# Shaping an antibody against an HMA domain-containing protein

The target is an HMA domain-containing protein from the Sinorhizobium/Ensifer group.

Target sequence: MQNYKIDNMTCGHCAGNVQKAILSVDPQATVKVDLGSREVSVETVAAPGPIAEALKAAGYESLQL

Starting antibody Fv, numbered sequentially along each chain: VH: EVTLKESGPALVKPTQTLTLTCTFSGFSMTTSGTAVGWIRQPPGKALEWLANIFSDDYKDYNPSLKNRLTISKDTSKNQVVLTMTNMDPVDTATYYCARLRELTPAVWGQGTMVTVSS VL: DIQMTQSPSSLSASVGDRVTITCLASEDIDNYLAWYQQKPGKAPKLLIYAADNLESGVPSRFSGSGSGTDYTLTISSLQPEDFATYYCQQNYSKARTFGGGTKVEIK

Modelled complex:
């Protein structure tokens, strides 16, 4: 289980783009977004590096918690 | 009990800067996931979102007004402050602050009427 | 910006009537929609969040439904205290927008 804080994830469209970016690295990932805390939980076999890079490329700088 | 109250001038002249203060109780900006927003309503018209500020100091602004808005907080005073520059008569409105729940304004202050005229 | 078109702009109904108010978004907002009640001279009151979740303390005669671009607020049995203007609001996009409102008058 990987958890990320994403400061600019402040809308529903943002949440969708975050999910899409993560699924582009691992289509089998389980992604749960919490817009209240602006956090995302990722269940994946992928390493955190590629996940963080995909998020950044999509415009969502992240901090792994 | 969560409460919020807006304060500031009732009358502002065109081109002046408006500063509004939201003073709240029943919650703290030290709590993760906490956010406060500002919304306005011109008389007889629809509501318009202005800005949000989060407990970690992240700020989100209405893109159409971003160049005119600054939002800040003073966590020790339980206050959020909105500044809006270059006021115009079309900015005449009731201004509300609200505590957000999952990005949705959930608990609102009573509002403060601001009139912009010469 | 996502336009939120409410209809009707106003309506008159009798106590006990079923009232429906619609909100049409200019694009899919994926249930990121709230409904508010506002009485004259008062702040808005949150009724429904995330399209169909009833806010705590709100009477069960209020309900929300819909998906995609089409959303509905229903009052199953209109009461005298429901005289108000109702607004929808989306938070799907960063440019959060409200509908123009629907004024409900009691006959």
């Amino acid at each position: 289980m990987q958890n990320y804080k994403i400061d600019n994830m402040t809308c529903g469209h943002c949440a969708g783009n975050v999910q899409k970016a993560i699924l582009s690295v691992d289509p089998q990932a389980t992604v749960k977004v919490d817009l209240g805390s602006r956090e995302v939980s990722v269940e994946t076999v992928a390493a955190p590096g590629p996940i963080a890079e995909a998020l950044k490329a999509a415009g969502y700088e992240s901090l792994q918690l | 009990e969560v409460t919020l109250k807006e304060s500031g001038p009732a009358l502002v002249k065109p081109t002046q800067t408006l500063t509004l203060t939201c003073t709240f109780s029943g919650f703290s900006m030290t709590t993760s996931g906490t956010a406060v927003g500002w919304i306005r309503q011109p008389p007889g018209k629809a509501l318009e979102w202005l800005a949000n500020i989060f407990s970690d100091d992240y700020k989100d602004y209405n893109p159409s007004l971003k160049n005119r808005l600054t939002i800040s907080k003073d966590t020790s005073k339980n206050q959020v402050v909105l500044t809006m520059t270059n006021m115009d008569p079309v900015d005449t409105a009731t201004y509300y602050c609200a505590r957000l729940r999952e990005l949705t304004p959930a608990v609102w202050g009573q509002g403060t009427m601001v009139t912009v005229s010469s | 910006d996502i336009q939120m078109t409410q209809s009707p702009s106003s309506l008159s109904a009798s106590v006990g009537d079923r009232v429906t108010i619609t909100c049409l978004a200019s694009e899919d907002i994926d249930n990121y929609l709230a409904w508010y009640q506002q009485k004259p001279g008062k702040a808005p009151k949150l009724l429904i969040y995330a399209a169909d979740n009833l806010e705590s303390g709100v009477p069960s005669r209020f309900s929300g439904s819909g998906s995609g671009t089409d959303y509905t607020l229903t009052i199953s049995s209109l009461q005298p205290e429901d005289f108000a203007t109702y607004y929808c609001q989306q938070n799907y996009s960063k440019a959060r927008t409200f509908g123009g409102g629907t004024k409900v008058e009691i006959k």

Every structure and binding effect here is computed rather than measured.

## The loops around target T10 and G12

Trial 1 combines heavy-chain F54A with light-chain Y32N/K94T. F54, in CDR-H2, rests against target T10 and R38, and Y32, in CDR-L1, covers target G12 and L35. K94, in CDR-L3, hydrogen-bonds to target T10 and the N8 backbone while lying along C11 and C14. The modelled interaction gets far weaker. No reliable pose emerges, so we can only infer that the shorter side chains give up too much contact.

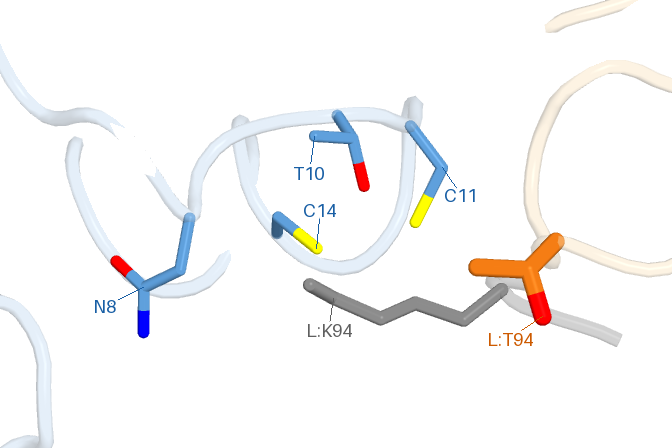
Light-chain K94T beside target N8, T10, C11 and C14, with the old side chain gray, the new one orange and target residues blue. Here and below, any dashes link polar atoms that lie close in one sampled model; some don't hold up in repeat predictions, and the text doesn't count them.

Trial 2 returns to the start for heavy-chain A35E/L103S and light-chain N91I. A35, in CDR-H1, has no lasting contact, while L103, in CDR-H3, touches target T10 and L35. N91, in CDR-L3, shares a backbone hydrogen bond with target G12. The combination is expected to reduce affinity and is dropped. I91 keeps the backbone bond, S103 bonds to the target T10 backbone, and E35 finds no steady partner. Light-chain K94 loses contact with target C14, which suggests a shift in the loops.

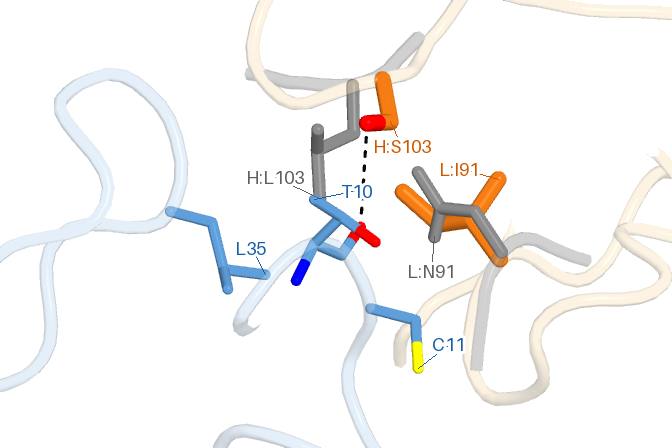
Heavy-chain L103S and light-chain N91I with target T10, C11 and L35.

## The heavy chain near target G36 to R38

Trial 3 makes heavy-chain G33L in CDR-H1, where glycine only grazes target G36 and S37. Predicted affinity hardly moves, so glycine stays. Leucine settles against target S37, but a small polar residue probably offers it little hydrophobic surface.

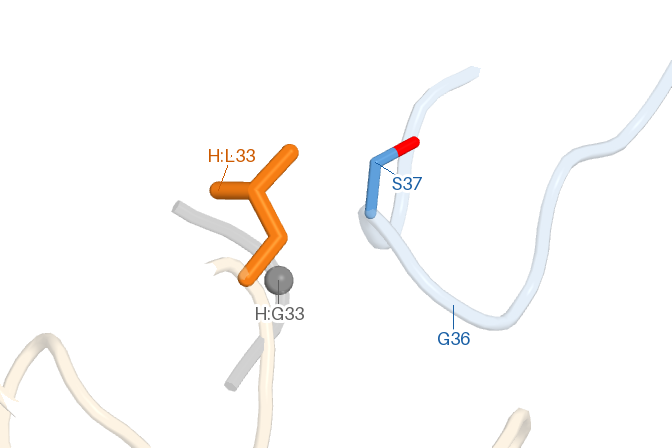
Heavy-chain G33L with target G36 and S37.

In trial 4, heavy-chain F54D puts an acid in place of the ring lying against target T10 and R38. The modelled interaction gets weaker, and the replacement is set aside. Aspartate forms a salt bridge with target R38 but no longer touches T10, which also loses its hydrogen bond from light-chain K94. A charge pair apparently cannot make up for a broad face spanning both residues.

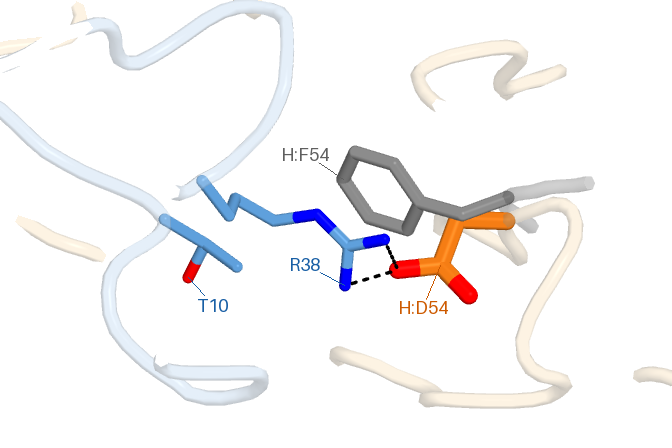
Heavy-chain F54D with target T10 and R38.

## CDR-L3 and its neighbors

Trial 5 tests light-chain N91D, at the residue whose backbone bonds to target G12. Expected affinity is essentially unchanged, and asparagine remains. The bond survives, plausibly because it needs no particular side chain. Heavy-chain D60, E102 and L103 pick up contacts with target T10, G36 and C11, respectively, to no evident benefit.

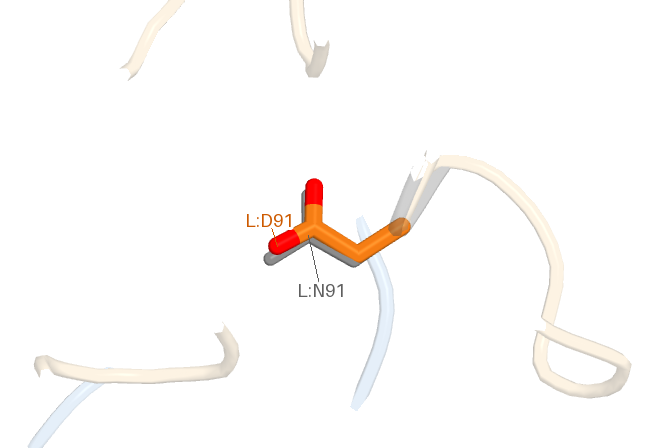
Light-chain N91D, with no target residue close enough to draw.

Trial 6 joins heavy-chain E102G/L103S to light-chain N91V. E102, in CDR-H3, brushes target G36, L103 meets target T10 and L35, and N91 bonds to target G12. The result is a weaker modelled interaction, leaving the start as the best design so far. V91 retains the backbone bond, S103 bonds to the target T10 backbone, and G102 skims target L35 and G36. Light-chain K94, however, loses its hold on target N8, C11 and C14. As in trial 2, pairing the serine with a beta-branched residue at light-chain 91 may unsettle CDR-L3.

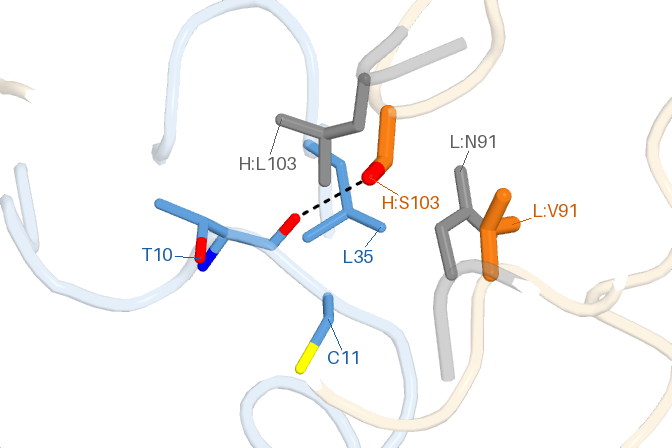
Heavy-chain L103S and light-chain N91V with target T10, C11 and L35.

Trial 7 uses light-chain K94R to exchange the lysine that reaches target N8, T10, C11 and C14. The modelled interaction holds steady, and lysine is kept. Arginine preserves the hydrogen bonds and the contact with target C14, though not C11. Either long, positive hydrogen-bond donor seems to serve.

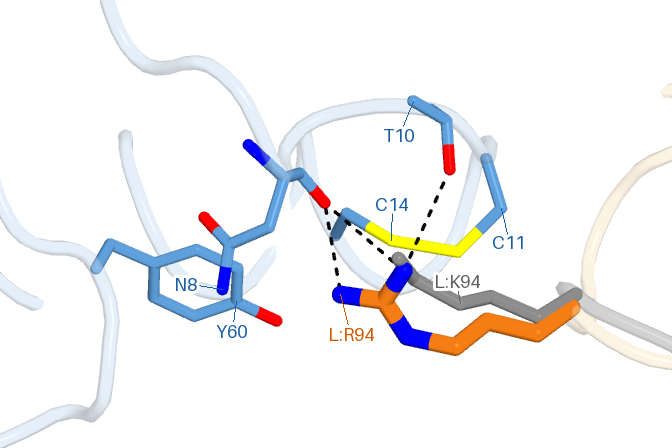
Light-chain K94R with target N8, T10, C11, C14 and Y60.

Trial 8 brings together heavy-chain Y58H and light-chain N91Y/Y92L. Y58, in CDR-H2, lies across target D7, N8 and T10. N91 bonds to target G12, while Y92 leans on target G12 and H13 and bonds to their backbone. These replacements are expected to reduce affinity sharply and are discarded. Y91 and L92 preserve the old contacts, but target T10 loses both its contact with heavy-chain 58 and its bond to light-chain K94, which gains one to target N8. A looser grip on T10 may contribute, as may crowding by Y91.

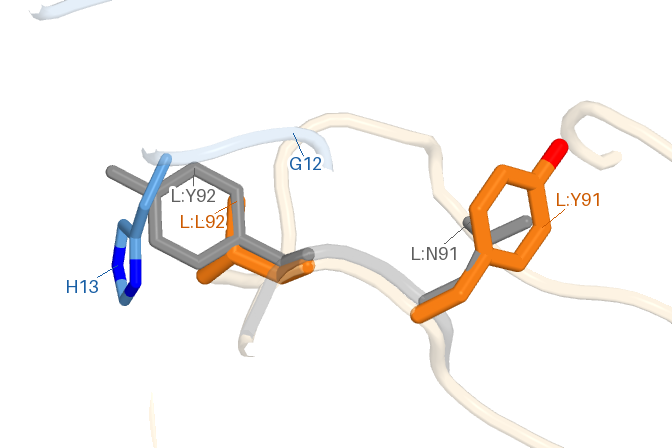
Light-chain N91Y/Y92L with target G12 and H13.

## CDR-H1 and CDR-H2

Trial 9 makes heavy-chain A35S, where alanine has no steady contact with the target. Predicted binding is about the same, so alanine stays. Serine makes no lasting contact either, and its hydroxyl presumably has little to add.

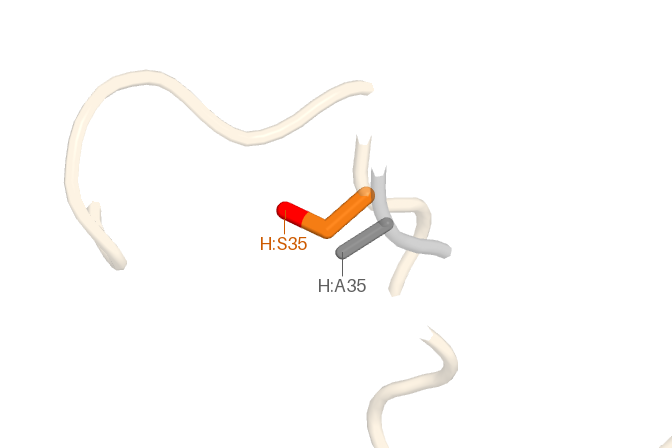
Heavy-chain A35S, with no target residue near enough to show.

Trial 10 enlarges the ring against target T10 and R38 through heavy-chain F54W. The modelled interaction gets stronger, and this becomes the best design so far. Tryptophan keeps both partners, while heavy-chain E102 now rests against target L35 and G36, and heavy-chain L103 reaches target C11. The wider ring probably covers the threonine methyl and the flat end of arginine more fully. Together with F54D, this suggests that aromatic surface matters more here than opposite charge.

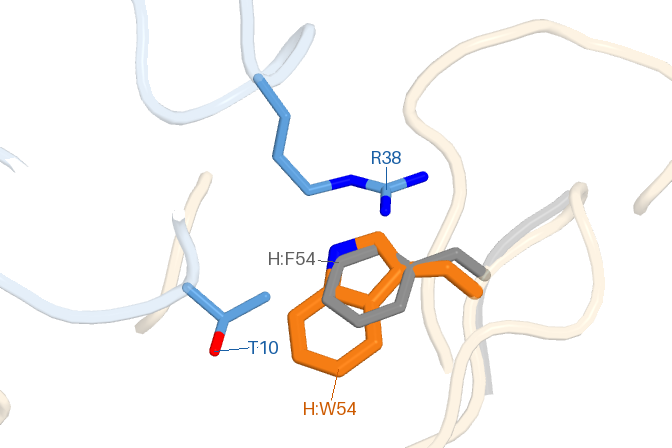
Heavy-chain F54W with target T10 and R38.

## Both chains around target T10 and L35

Trial 11 adds heavy-chain D60Q and light-chain Y32R/S93F to the F54W design. D60, in CDR-H2, hydrogen-bonds to target T10, Y32 covers target G12 and L35, and S93 just reaches target C11. Expected affinity falls steeply, and none of the replacements is kept. Without a dependable pose the cause is uncertain, although trial 1 also removes the light-chain Y32 ring, which may suit the flat patch beside a glycine.

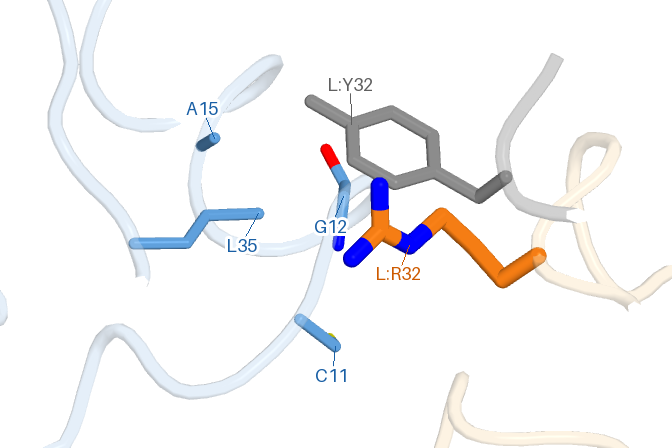
Light-chain Y32R with target C11, G12, A15 and L35.

In trial 12, heavy-chain L103G removes the side chain touching target T10, C11 and L35. There is no appreciable change in the modelled interaction, and leucine is retained. Glycine makes no steady contact, but light-chain R96 gains a hydrogen bond to target T10, which may compensate. Lost leucine packing alone is therefore an unlikely explanation for trials 2 and 6.

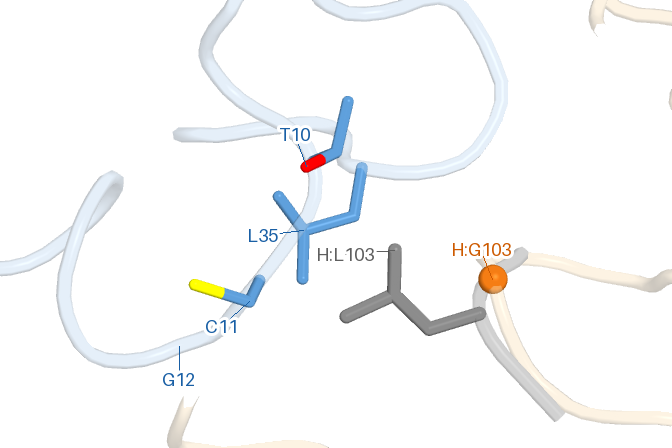
Heavy-chain L103G with target T10, C11, G12 and L35.

Trial 13 makes heavy-chain W54D/Y58H/E102H. W54 spans target T10 and R38, and Y58 covers target D7, N8 and T10. E102 touches target L35 and G36, near the like charge of target D34. A much weaker modelled interaction follows, so the F54W design stands. The pose is too uncertain to read, but replacing both large rings around target T10 is a plausible cause, consistent with trials 4 and 8.

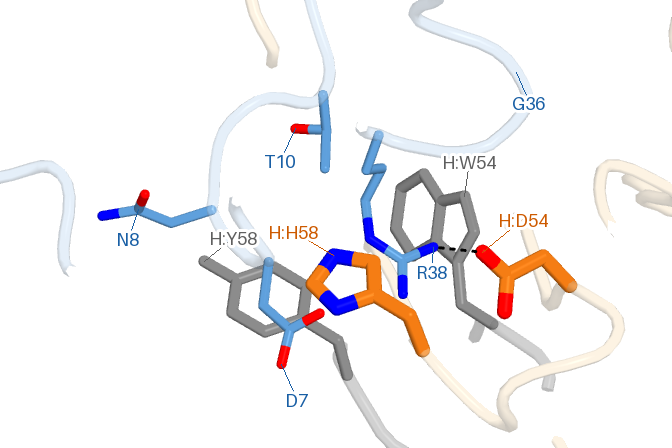
Heavy-chain W54D/Y58H with target D7, N8, T10, G36 and R38.

## Across the site, from target H13 to R38

Trial 14 combines heavy-chain S55G/E102G with light-chain Y92M. S55, in CDR-H2, has no lasting contact, E102 sits against target L35 and G36 near D34, and Y92 engages target G12 and H13. The set is expected to enhance affinity, and all three replacements are carried forward. M92 preserves tyrosine's contacts and adds a backbone-mediated hydrogen bond with target H13, while G102 merely brushes target G36. Light-chain E27 gains a bond to target H13 and heavy-chain S32 a backbone-mediated one with target R38, although light-chain K94 leaves target C14. Less charge repulsion, more pliable loops and a flexible methionine could each help, but their effects cannot be separated.

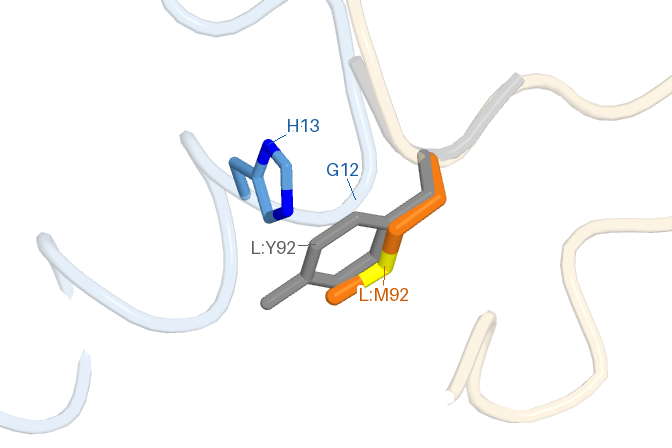
Light-chain Y92M with target G12 and H13.

Trial 15 applies heavy-chain S32V/Y58W and light-chain R96D to that design. S32, in CDR-H1, has the bond with target R38, and Y58 lies over target D7, N8 and T10. R96, in CDR-L3, hydrogen-bonds to the target T10 backbone. The modelled interaction weakens greatly, and the replacements are dropped. No trustworthy pose shows why. Aspartate cannot donate a hydrogen bond as arginine does, and tryptophan may be too bulky here, but neither is tested alone.

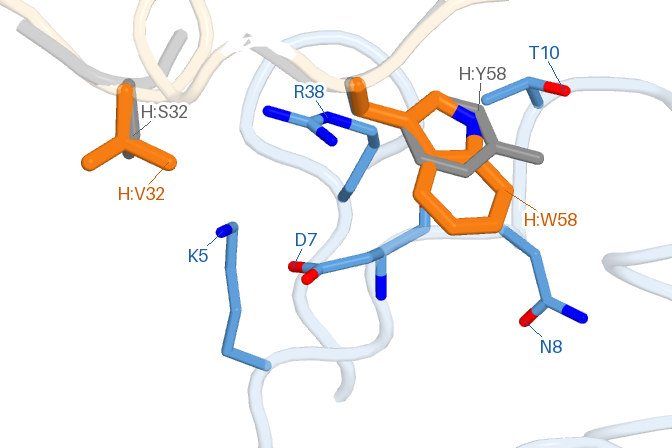
Heavy-chain S32V/Y58W, laid onto the earlier design's pose, with target K5, D7, N8, T10 and R38.

## What this target wants from a binder

The best design overall comes from trial 14. It carries heavy-chain F54W/S55G/E102G and light-chain Y92M, has a confidently modelled interface, and is predicted to bind more strongly than the start.

Final design: VH: EVTLKESGPALVKPTQTLTLTCTFSGFSMTTSGTAVGWIRQPPGKALEWLANIWGDDYKDYNPSLKNRLTISKDTSKNQVVLTMTNMDPVDTATYYCARLRGLTPAVWGQGTMVTVSS VL: DIQMTQSPSSLSASVGDRVTITCLASEDIDNYLAWYQQKPGKAPKLLIYAADNLESGVPSRFSGSGSGTDYTLTISSLQPEDFATYYCQQNMSKARTFGGGTKVEIK

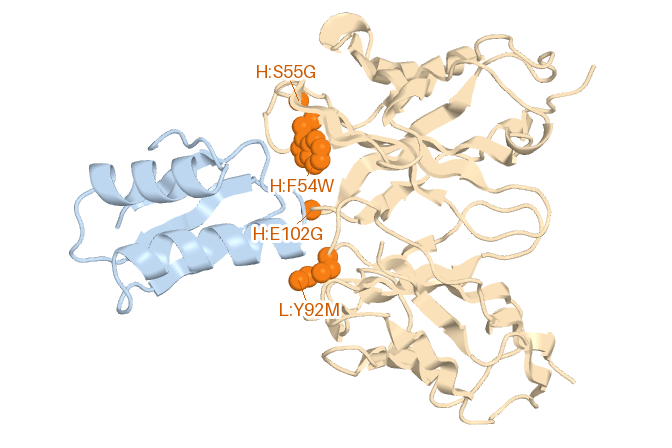
The whole final complex, with the target pale blue, the binder pale orange and side chains that differ from the start as orange spheres.

The predictions favor surrounding target T10 with aromatic rings and hydrogen bonds. The clearest preference is for a large aromatic at heavy-chain 54, where tryptophan beats phenylalanine and aspartate trails both. Heavy-chain Y58 and D60 and light-chain R96 complete this cluster, along with lysine or arginine at light-chain 94. Heavy-chain D56, never varied, forms salt bridges with target K5 and R38.

At target G12 and H13, the favored designs keep the backbone bonds from light-chain 91 and 92, with light-chain Y32 covering target G12 and L35. Methionine at light-chain 92 and glycines at heavy-chain 55 and 102 are supported only as a group. The single replacements at heavy-chain 33, 35 and 103 make little predicted difference.

The predictions disfavor trading the heavy-chain 54 ring for a salt bridge. They also disfavor the tested combinations that replace heavy-chain Y58 or light-chain Y32, shorten light-chain K94 or R96, or put a branched or bulky residue at light-chain 91, although the cost of each individual change remains unknown.